# Designing a minibinder against the thioesterase FadM

How can a small protein grip a surface that mixes greasy side chains, charged groups and exposed backbone? Burying the greasy parts is favorable, but polar groups stripped of water need new partners. That is the problem posed by this site on FadM, an acyl-CoA thioesterase from Paracoccaceae.

Target sequence: MQPMRFIVGSRDCDELGHLNVSGYIYYCNRAGSAFMRDIGWPPGQGNGGRRYSFAAVHVVSDYLAEVREGQAILVRAGVAKIGGKSVTFDNRITLEDGTPVFRSLWKSALMDLDTRRAVEVPDDLRSALEVGLVARYWGK

Starting binder, 75 residues: DDFEEFEDVPLDFEVDHDDAGFIILISPDPNIVYLYNPRSGIPIELRFYGVPFSLSELADLLRSFGFPPPDFDFD

A model of the two together, with the target as the first chain:
Amino acid sequence: MQPMRFIVGSRDCDELGHLNVSGYIYYCNRAGSAFMRDIGWPPGQGNGGRRYSFAAVHVVSDYLAEVREGQAILVRAGVAKIGGKSVTFDNRITLEDGTPVFRSLWKSALMDLDTRRAVEVPDDLRSALEVGLVARYWGK
Amino acid sequence: DDFEEFEDVPLDFEVDHDDAGFIILISPDPNIVYLYNPRSGIPIELRFYGVPFSLSELADLLRSFGFPPPDFDFD
Repeated sequence: MQPMRFIVGSRDCDELGHLNVSGYIYYCNRAGSAFMRDIGWPPGQGNGGRRYSFAAVHVVSDYLAEVREGQAILVRAGVAKIGGKSVTFDNRITLEDGTPVFRSLWKSALMDLDTRRAVEVPDDLRSALEVGLVARYWGK
Repeated sequence: DDFEEFEDVPLDFEVDHDDAGFIILISPDPNIVYLYNPRSGIPIELRFYGVPFSLSELADLLRSFGFPPPDFDFD
């Protein structure tokens, strides 16, 4: 997937103009939503009448560099692994020159909102997610 | 299995609480912070490599996660 480019806004920064700890996740979520839309699974839409949502079950995030208000960042949403009832997303942020800023592995259960049970990743979602599979898991 | 058991949190972490009821565990390693949801036992590991943070920022971050409900069935 092509990265999404953002200019870090003042609303996401502290009084010193540095991106808030939560702001890194905010930009990753925006790129993740765009990725899901691009593969035909827009967030908050009925997914063929299926009321499913991802729920975070294990998150590891590395904060590698500060980002200041006004800096441009490139955010890459990827898929590290597609499990039976879970998907692990691989999110990365760099500066435009490729300097690593942030990376996060985000293991999420696919939840049926009505039963509150983990459900198998449907074949159509599995096939769609395979477009975003990354060749190498970071840290490996 | 998709949902492996999580490892125990190390005993020598410093413990704090935010208004949302999450436990913030600060390890002796200044680069590692564990956030812990006491209802689910789900850990969130944050590793800081020269990026400063505050407890209020961690509290804000916790409010942005989409955790499963307490009665969520992993099976």

All structures and binding outcomes here are predicted from modeled complexes, not measured. Each variant alters the binder and is compared with the reference, the best design up to that point.

## The binder's fourth strand and the loops

Does the binder attach better after Y to K at position 49? This loop tyrosine rests against target D62 and L64, and its backbone hydrogen-bonds to that of Y63.

No, it is predicted to attach less well, and no reliable placement emerges. Lysine could complement the acidic D62, but a flexible chain probably replaces a flat ring poorly.

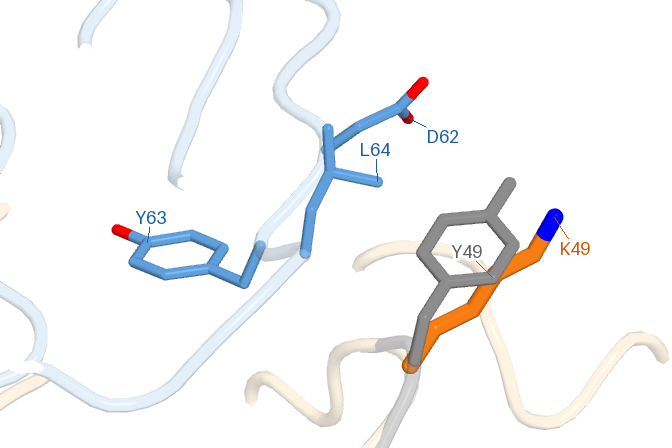
Y to K at position 49, overlaid on the reference pose near target D62, Y63 and L64, with the old side chain gray, the new one orange and target residues blue. In every panel, a dashed line is a polar contact in that particular model; some don't hold up in repeat predictions, and the text doesn't count them.

Keep or toss F to G at position 48, a strand residue lying against target V21 and Y63?

Toss; predicted binding worsens, and the arrangement of the complex becomes uncertain. Glycine likely leaves a hydrophobic patch uncovered while loosening the strand.

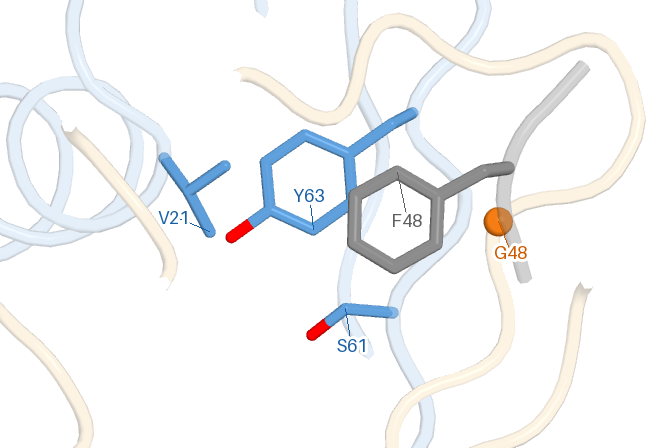
F to G at position 48, overlaid on the reference pose near target V21, S61 and Y63.

Is it correct that D to W at position 73 outperforms the reference? This loop aspartate forms a salt bridge with target R117 and backbone hydrogen bonds with R116 and A118.

No; predicted performance is on par, so the reference stays. Tryptophan finds no lasting contact and the binder repositions. Its L46 meets target Y63, while its F3, F65 and P68 lose touch with target S86, V59 and A55, respectively. The salt bridge appears dispensable.

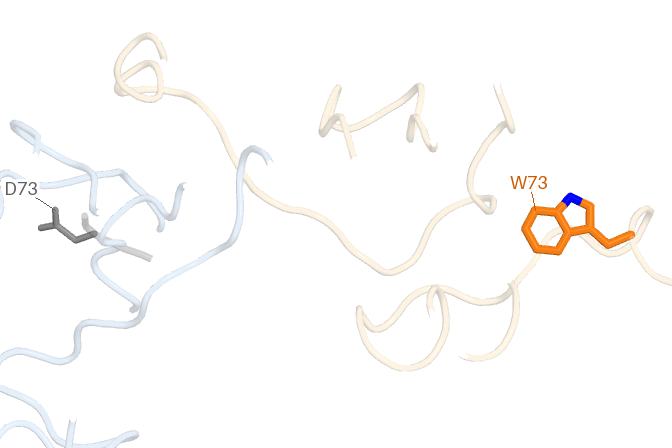
D to W at position 73, with the old binder overlaid on the new pose and no target residue near enough to draw.

Would combining F to I at position 48 with V to I at position 51 improve our hit? The phenylalanine covers target V21 and Y63, and the loop valine touches Y63, A65 and E66.

No, this is a predicted setback, without a dependable docking geometry. Both positions stay hydrophobic, suggesting that shape matters, though neither substitution can be singled out.

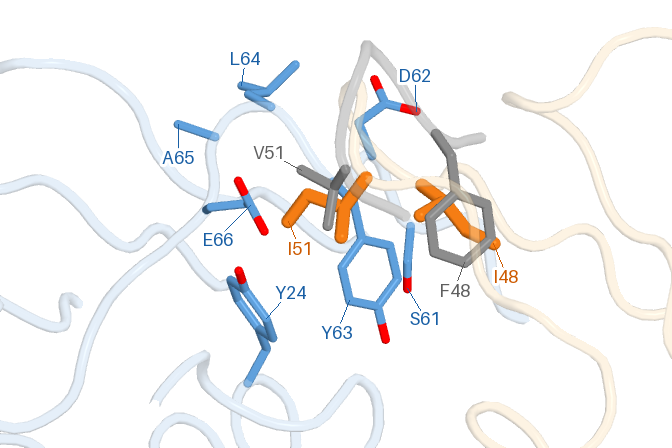
F to I at position 48 and V to I at position 51, overlaid on the reference pose near target Y24 and S61 through E66.

## The binder's helix and the loops

What is the expected outcome of L to V at position 61, a helix residue touching target S22 and I25?

Predicted binding is likely improved, and this variant becomes the reference. Valine contacts target V21 and S22. Binder S64 now touches target I25 and hydrogen-bonds through its backbone to N29, while binder P68 reaches target V57. The smaller side chain may let the helix settle closer.

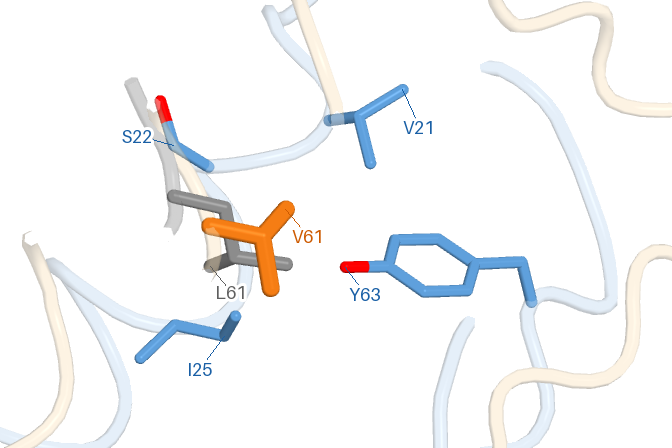
L to V at position 61, with target V21, S22, I25 and Y63.

Would one anticipate a drop in predicted binding from P to H at position 68? This loop proline sits against target A55 and V57.

Yes, binding is predicted to be much weaker, and the model cannot place the binder with confidence. Proline probably both stiffens the loop and suits these small nonpolar neighbors better than a bulkier, polar ring does.

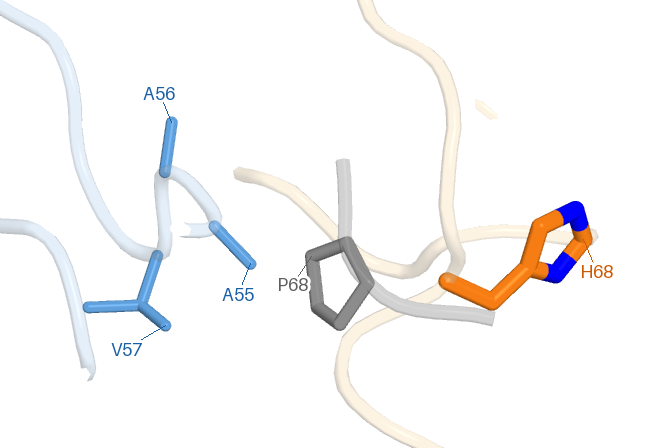
P to H at position 68, with target A55, A56 and V57.

Does the binder attach better after F to M at position 6, a loop residue touching target H58?

No, it is predicted to attach about as before, and the substitution is left behind. Methionine makes no persistent contact, while binder F65 gains one with target A56. The ring at position 6 seems to contribute little.

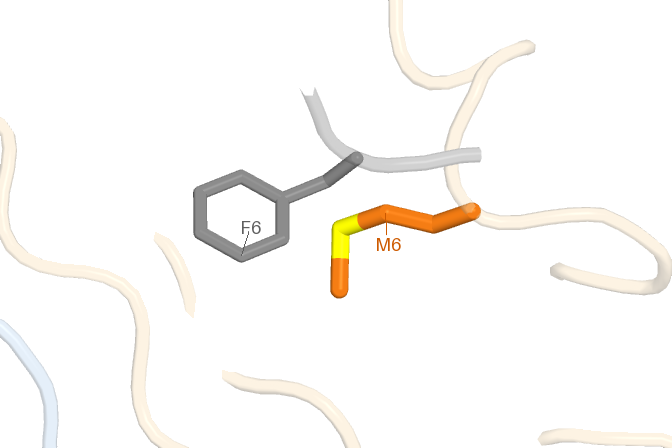
F to M at position 6, with the old binder overlaid on the new pose and no target residue near enough to draw.

## Along the target's strands and adjoining loops

Keep or toss F to Y at position 3 together with Y to F at position 49? Binder F3 nestles among target V57, K85, S86, A109 and A118, while Y49 touches D62 and L64 and pairs its backbone with Y63.

Toss; predicted binding worsens sharply, leaving no trustworthy arrangement. One ring gains a hydroxyl and the other loses one. Burying a new polar group or removing a useful one could each be costly, and this pair cannot separate them.

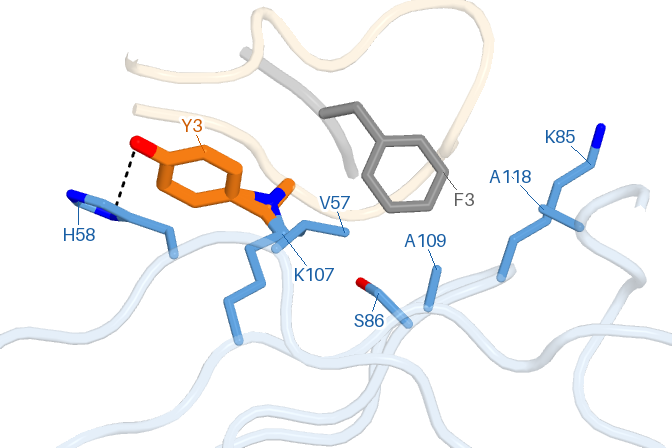
F to Y at position 3, with target V57, H58, K85, S86, K107, A109 and A118.

Is it correct that V to T at position 51 outperforms the reference? The valine lies against target Y63, A65 and E66.

No; it is predicted to underperform badly, with no convincing binding mode. Threonine has nearly the same shape but trades a methyl for a hydroxyl, so this spot probably needs a nonpolar surface.

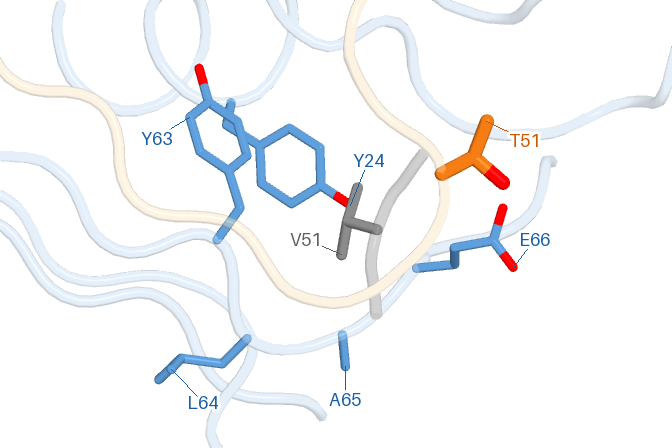
V to T at position 51, overlaid on the reference pose near target Y24 and Y63 through E66.

Would R to T at position 47 improve our hit? This strand arginine forms a salt bridge with target D62 and backbone hydrogen bonds with S61 and Y63.

No, the prediction is a large setback, and the binder's position is unresolved. Threonine suits strands and could keep the backbone bonds, so the loss likely lies in arginine's charge and reach.

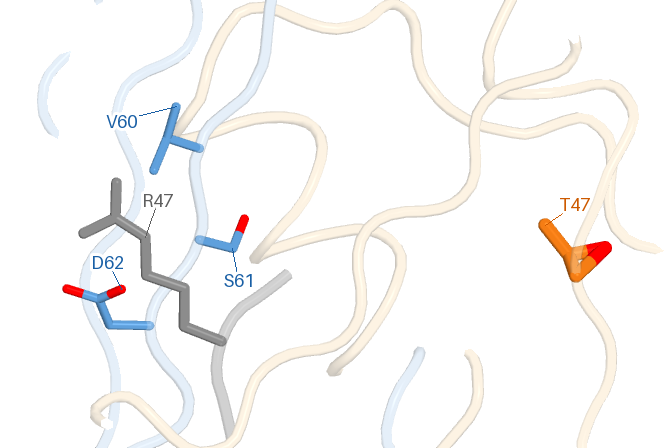
R to T at position 47, overlaid on the reference pose near target V60, S61 and D62.

What is the expected outcome of P to V at position 69, a loop residue resting on target M111 and R116?

Binding is expected to be much impaired, and no credible complex emerges. Valine is also small and nonpolar, which points to proline's ring and backbone constraint as the missing features.

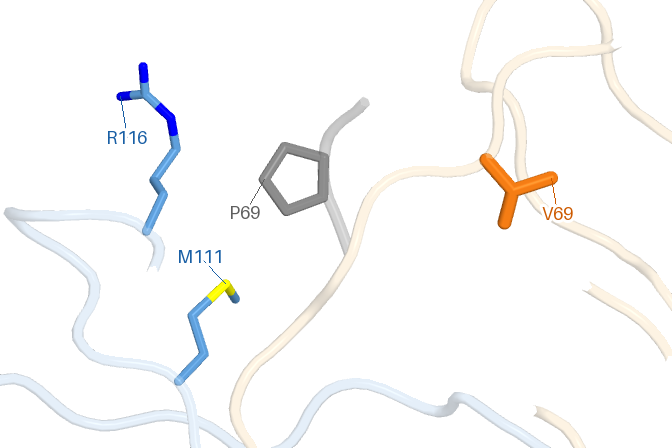
P to V at position 69, overlaid on the reference pose near target M111 and R116.

Would one anticipate a drop in predicted binding from P to R at position 43? This strand proline touches target H58 and makes a backbone hydrogen bond with V59.

No, better binding is predicted, and this variant becomes the reference. Arginine keeps those contacts and adds a backbone bond to target V57. Proline lacks an amide hydrogen, so replacing it plausibly extends the strand pairing. The gain comes despite binder R47 resting less closely on target D62 and binder G66 losing its backbone bond to target A56.

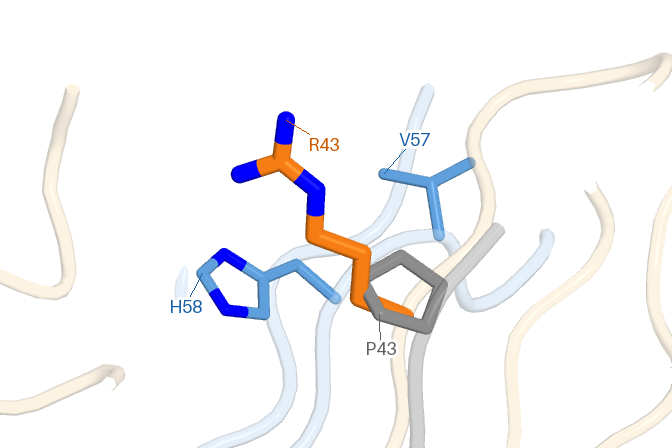
P to R at position 43, with target V57 and H58.

## The end of the binder's helix and the interface rim

Does the binder attach better after S to E at position 64 and G to N at position 66? The helix serine touches target I25 and bonds through its backbone to N29, while the loop glycine only grazes A55 and A56.

Yes, it is predicted to attach better, and the reference takes on both substitutions. Glutamate spans target S22, I25 and Y26 and retains the N29 bond. Asparagine hydrogen-bonds to target S53 and the F54 backbone, and backbone pairing with A56 returns. Binder D71 also gains contact with target R116. Broader coverage and added hydrogen bonds may both help, but their shares are unknown.

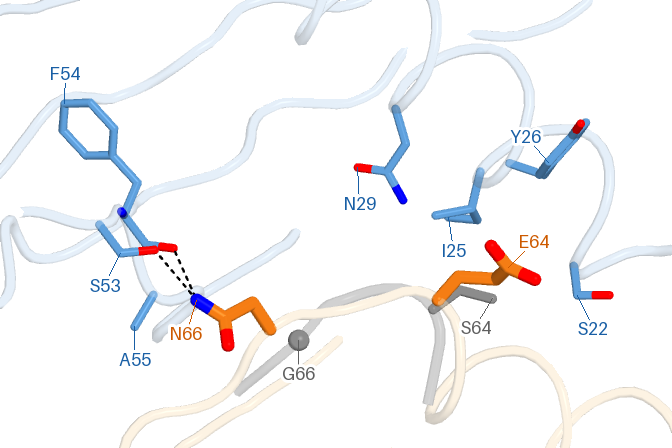
S to E at position 64 and G to N at position 66, with target S22, I25, Y26, N29, S53, F54 and A55.

Keep or toss S to D at position 54 with P to A at position 70? Neither loop residue has a consistent target contact.

Either; predicted binding is essentially unaffected, and the reference stands. The replacements also stay clear of the target, which probably explains the tie.

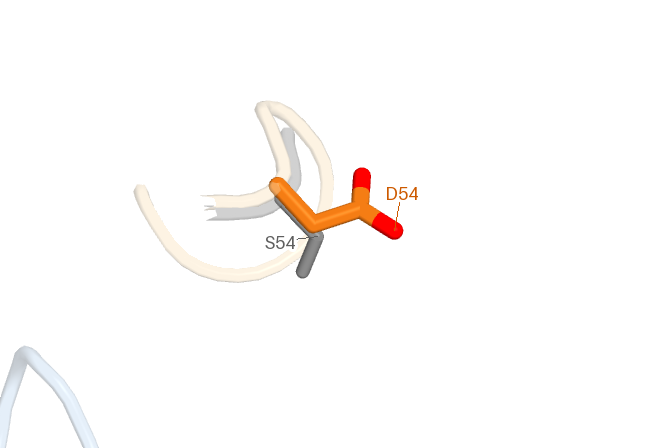
S to D at position 54, with no target residue near enough to draw.

Is it correct that F to L at position 74 outperforms the reference? This loop phenylalanine leans on target V57.

No; predicted performance is on par, and it is not adopted. Leucine merely brushes target V57 and A118, and binder D71 loses close contact with target R116. An aromatic ring seems unnecessary here.

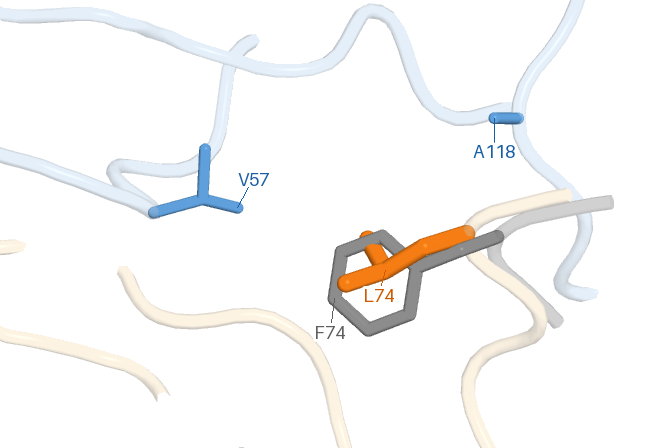
F to L at position 74, with target V57 and A118.

Would E to R at position 57, combined with F to L at position 74, improve our hit? The helix glutamate touches target V21 and hydrogen-bonds to its backbone, while the phenylalanine contacts V57.

No, it is predicted to be a lateral change, and the reference remains. Arginine only skims target N20, and leucine holds the V57 contact. Binder F6, V51 and L58 gain contacts with target V60, L64 and V21, respectively, while binder D71 eases off target R116. These changes may offset one another.

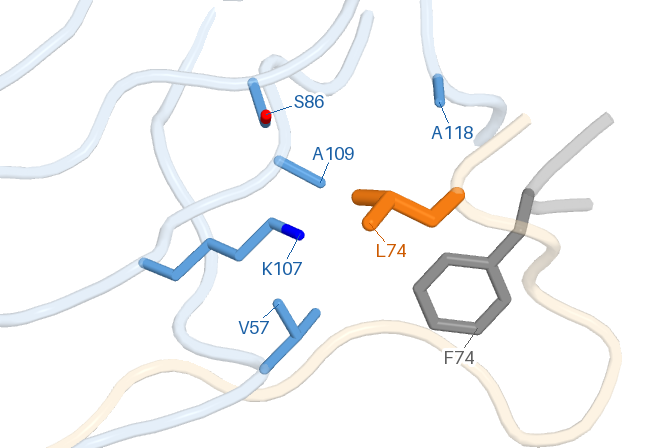
F to L at position 74, with target V57, S86, K107, A109 and A118.

What is the expected outcome of Y to H at position 49? In the current reference, tyrosine hydrogen-bonds to target D62, touches D62 and L64, and pairs its backbone with Y63.

Binding is expected to be comparable, so tyrosine stays. Histidine preserves these interactions and also rests against target Y63. Given the earlier lysine result, a flat ring able to hydrogen-bond appears to suit this position.

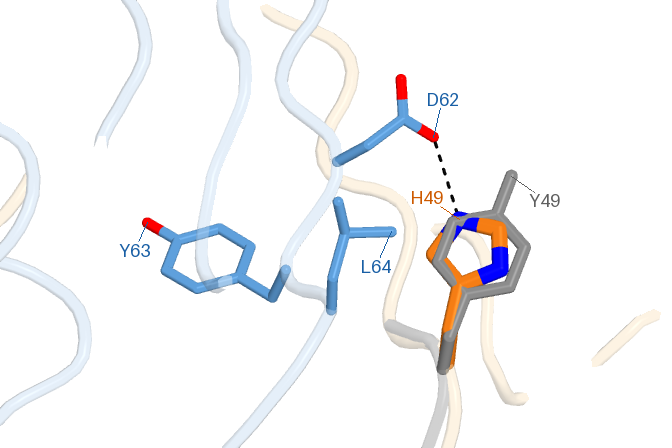
Y to H at position 49, with target D62, Y63 and L64.

Would one anticipate a drop in predicted binding from I to V at position 42 with E to R at position 57? The strand isoleucine touches target V57, and the glutamate contacts V21 and bonds to its backbone.

No, comparable binding is predicted, and the reference is unchanged. Valine still reaches target V57, while arginine again just grazes N20. Binder V51 gains contact with target L64, and binder D71 loosens from target R116. The bond to V21 appears expendable in both variants that remove it.

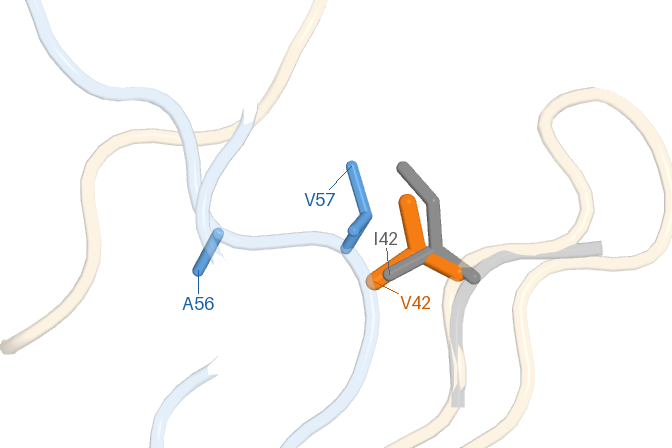
I to V at position 42, with target A56 and V57.

## The whole interface

The best design carries L to V at position 61, P to R at position 43, S to E at position 64 and G to N at position 66. It is predicted to bind far better than the start, with a confidently modeled interface.

Final binder: DDFEEFEDVPLDFEVDHDDAGFIILISPDPNIVYLYNPRSGIRIELRFYGVPFSLSELADVLREFNFPPPDFDFD

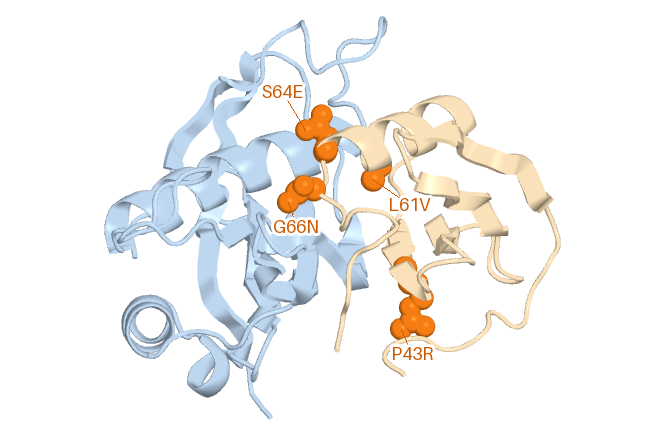
The final complex, with the target pale blue, the binder pale orange and side chains that differ from the start as orange spheres.

What does this target want? The predictions favor a binder strand that pairs its backbone along target V57 to Y63, without proline at position 43. They favor arginine at binder position 47 opposite target D62, phenylalanine at 48 against V21 and Y63, a polar ring at 49 and nonpolar valine at 51. Against the target's helix, they prefer valine to leucine at binder position 61. They also favor glutamate at 64 together with asparagine at 66, followed by prolines at 68 and 69 facing target A55 and M111.

Binder positions 6, 42, 54, 57, 70, 73 and 74 tolerate the substitutions tried. The predictions argue against removing the ring at 48 or 49, shortening the arginine at 47, making 51 polar or replacing the prolines at 68 and 69.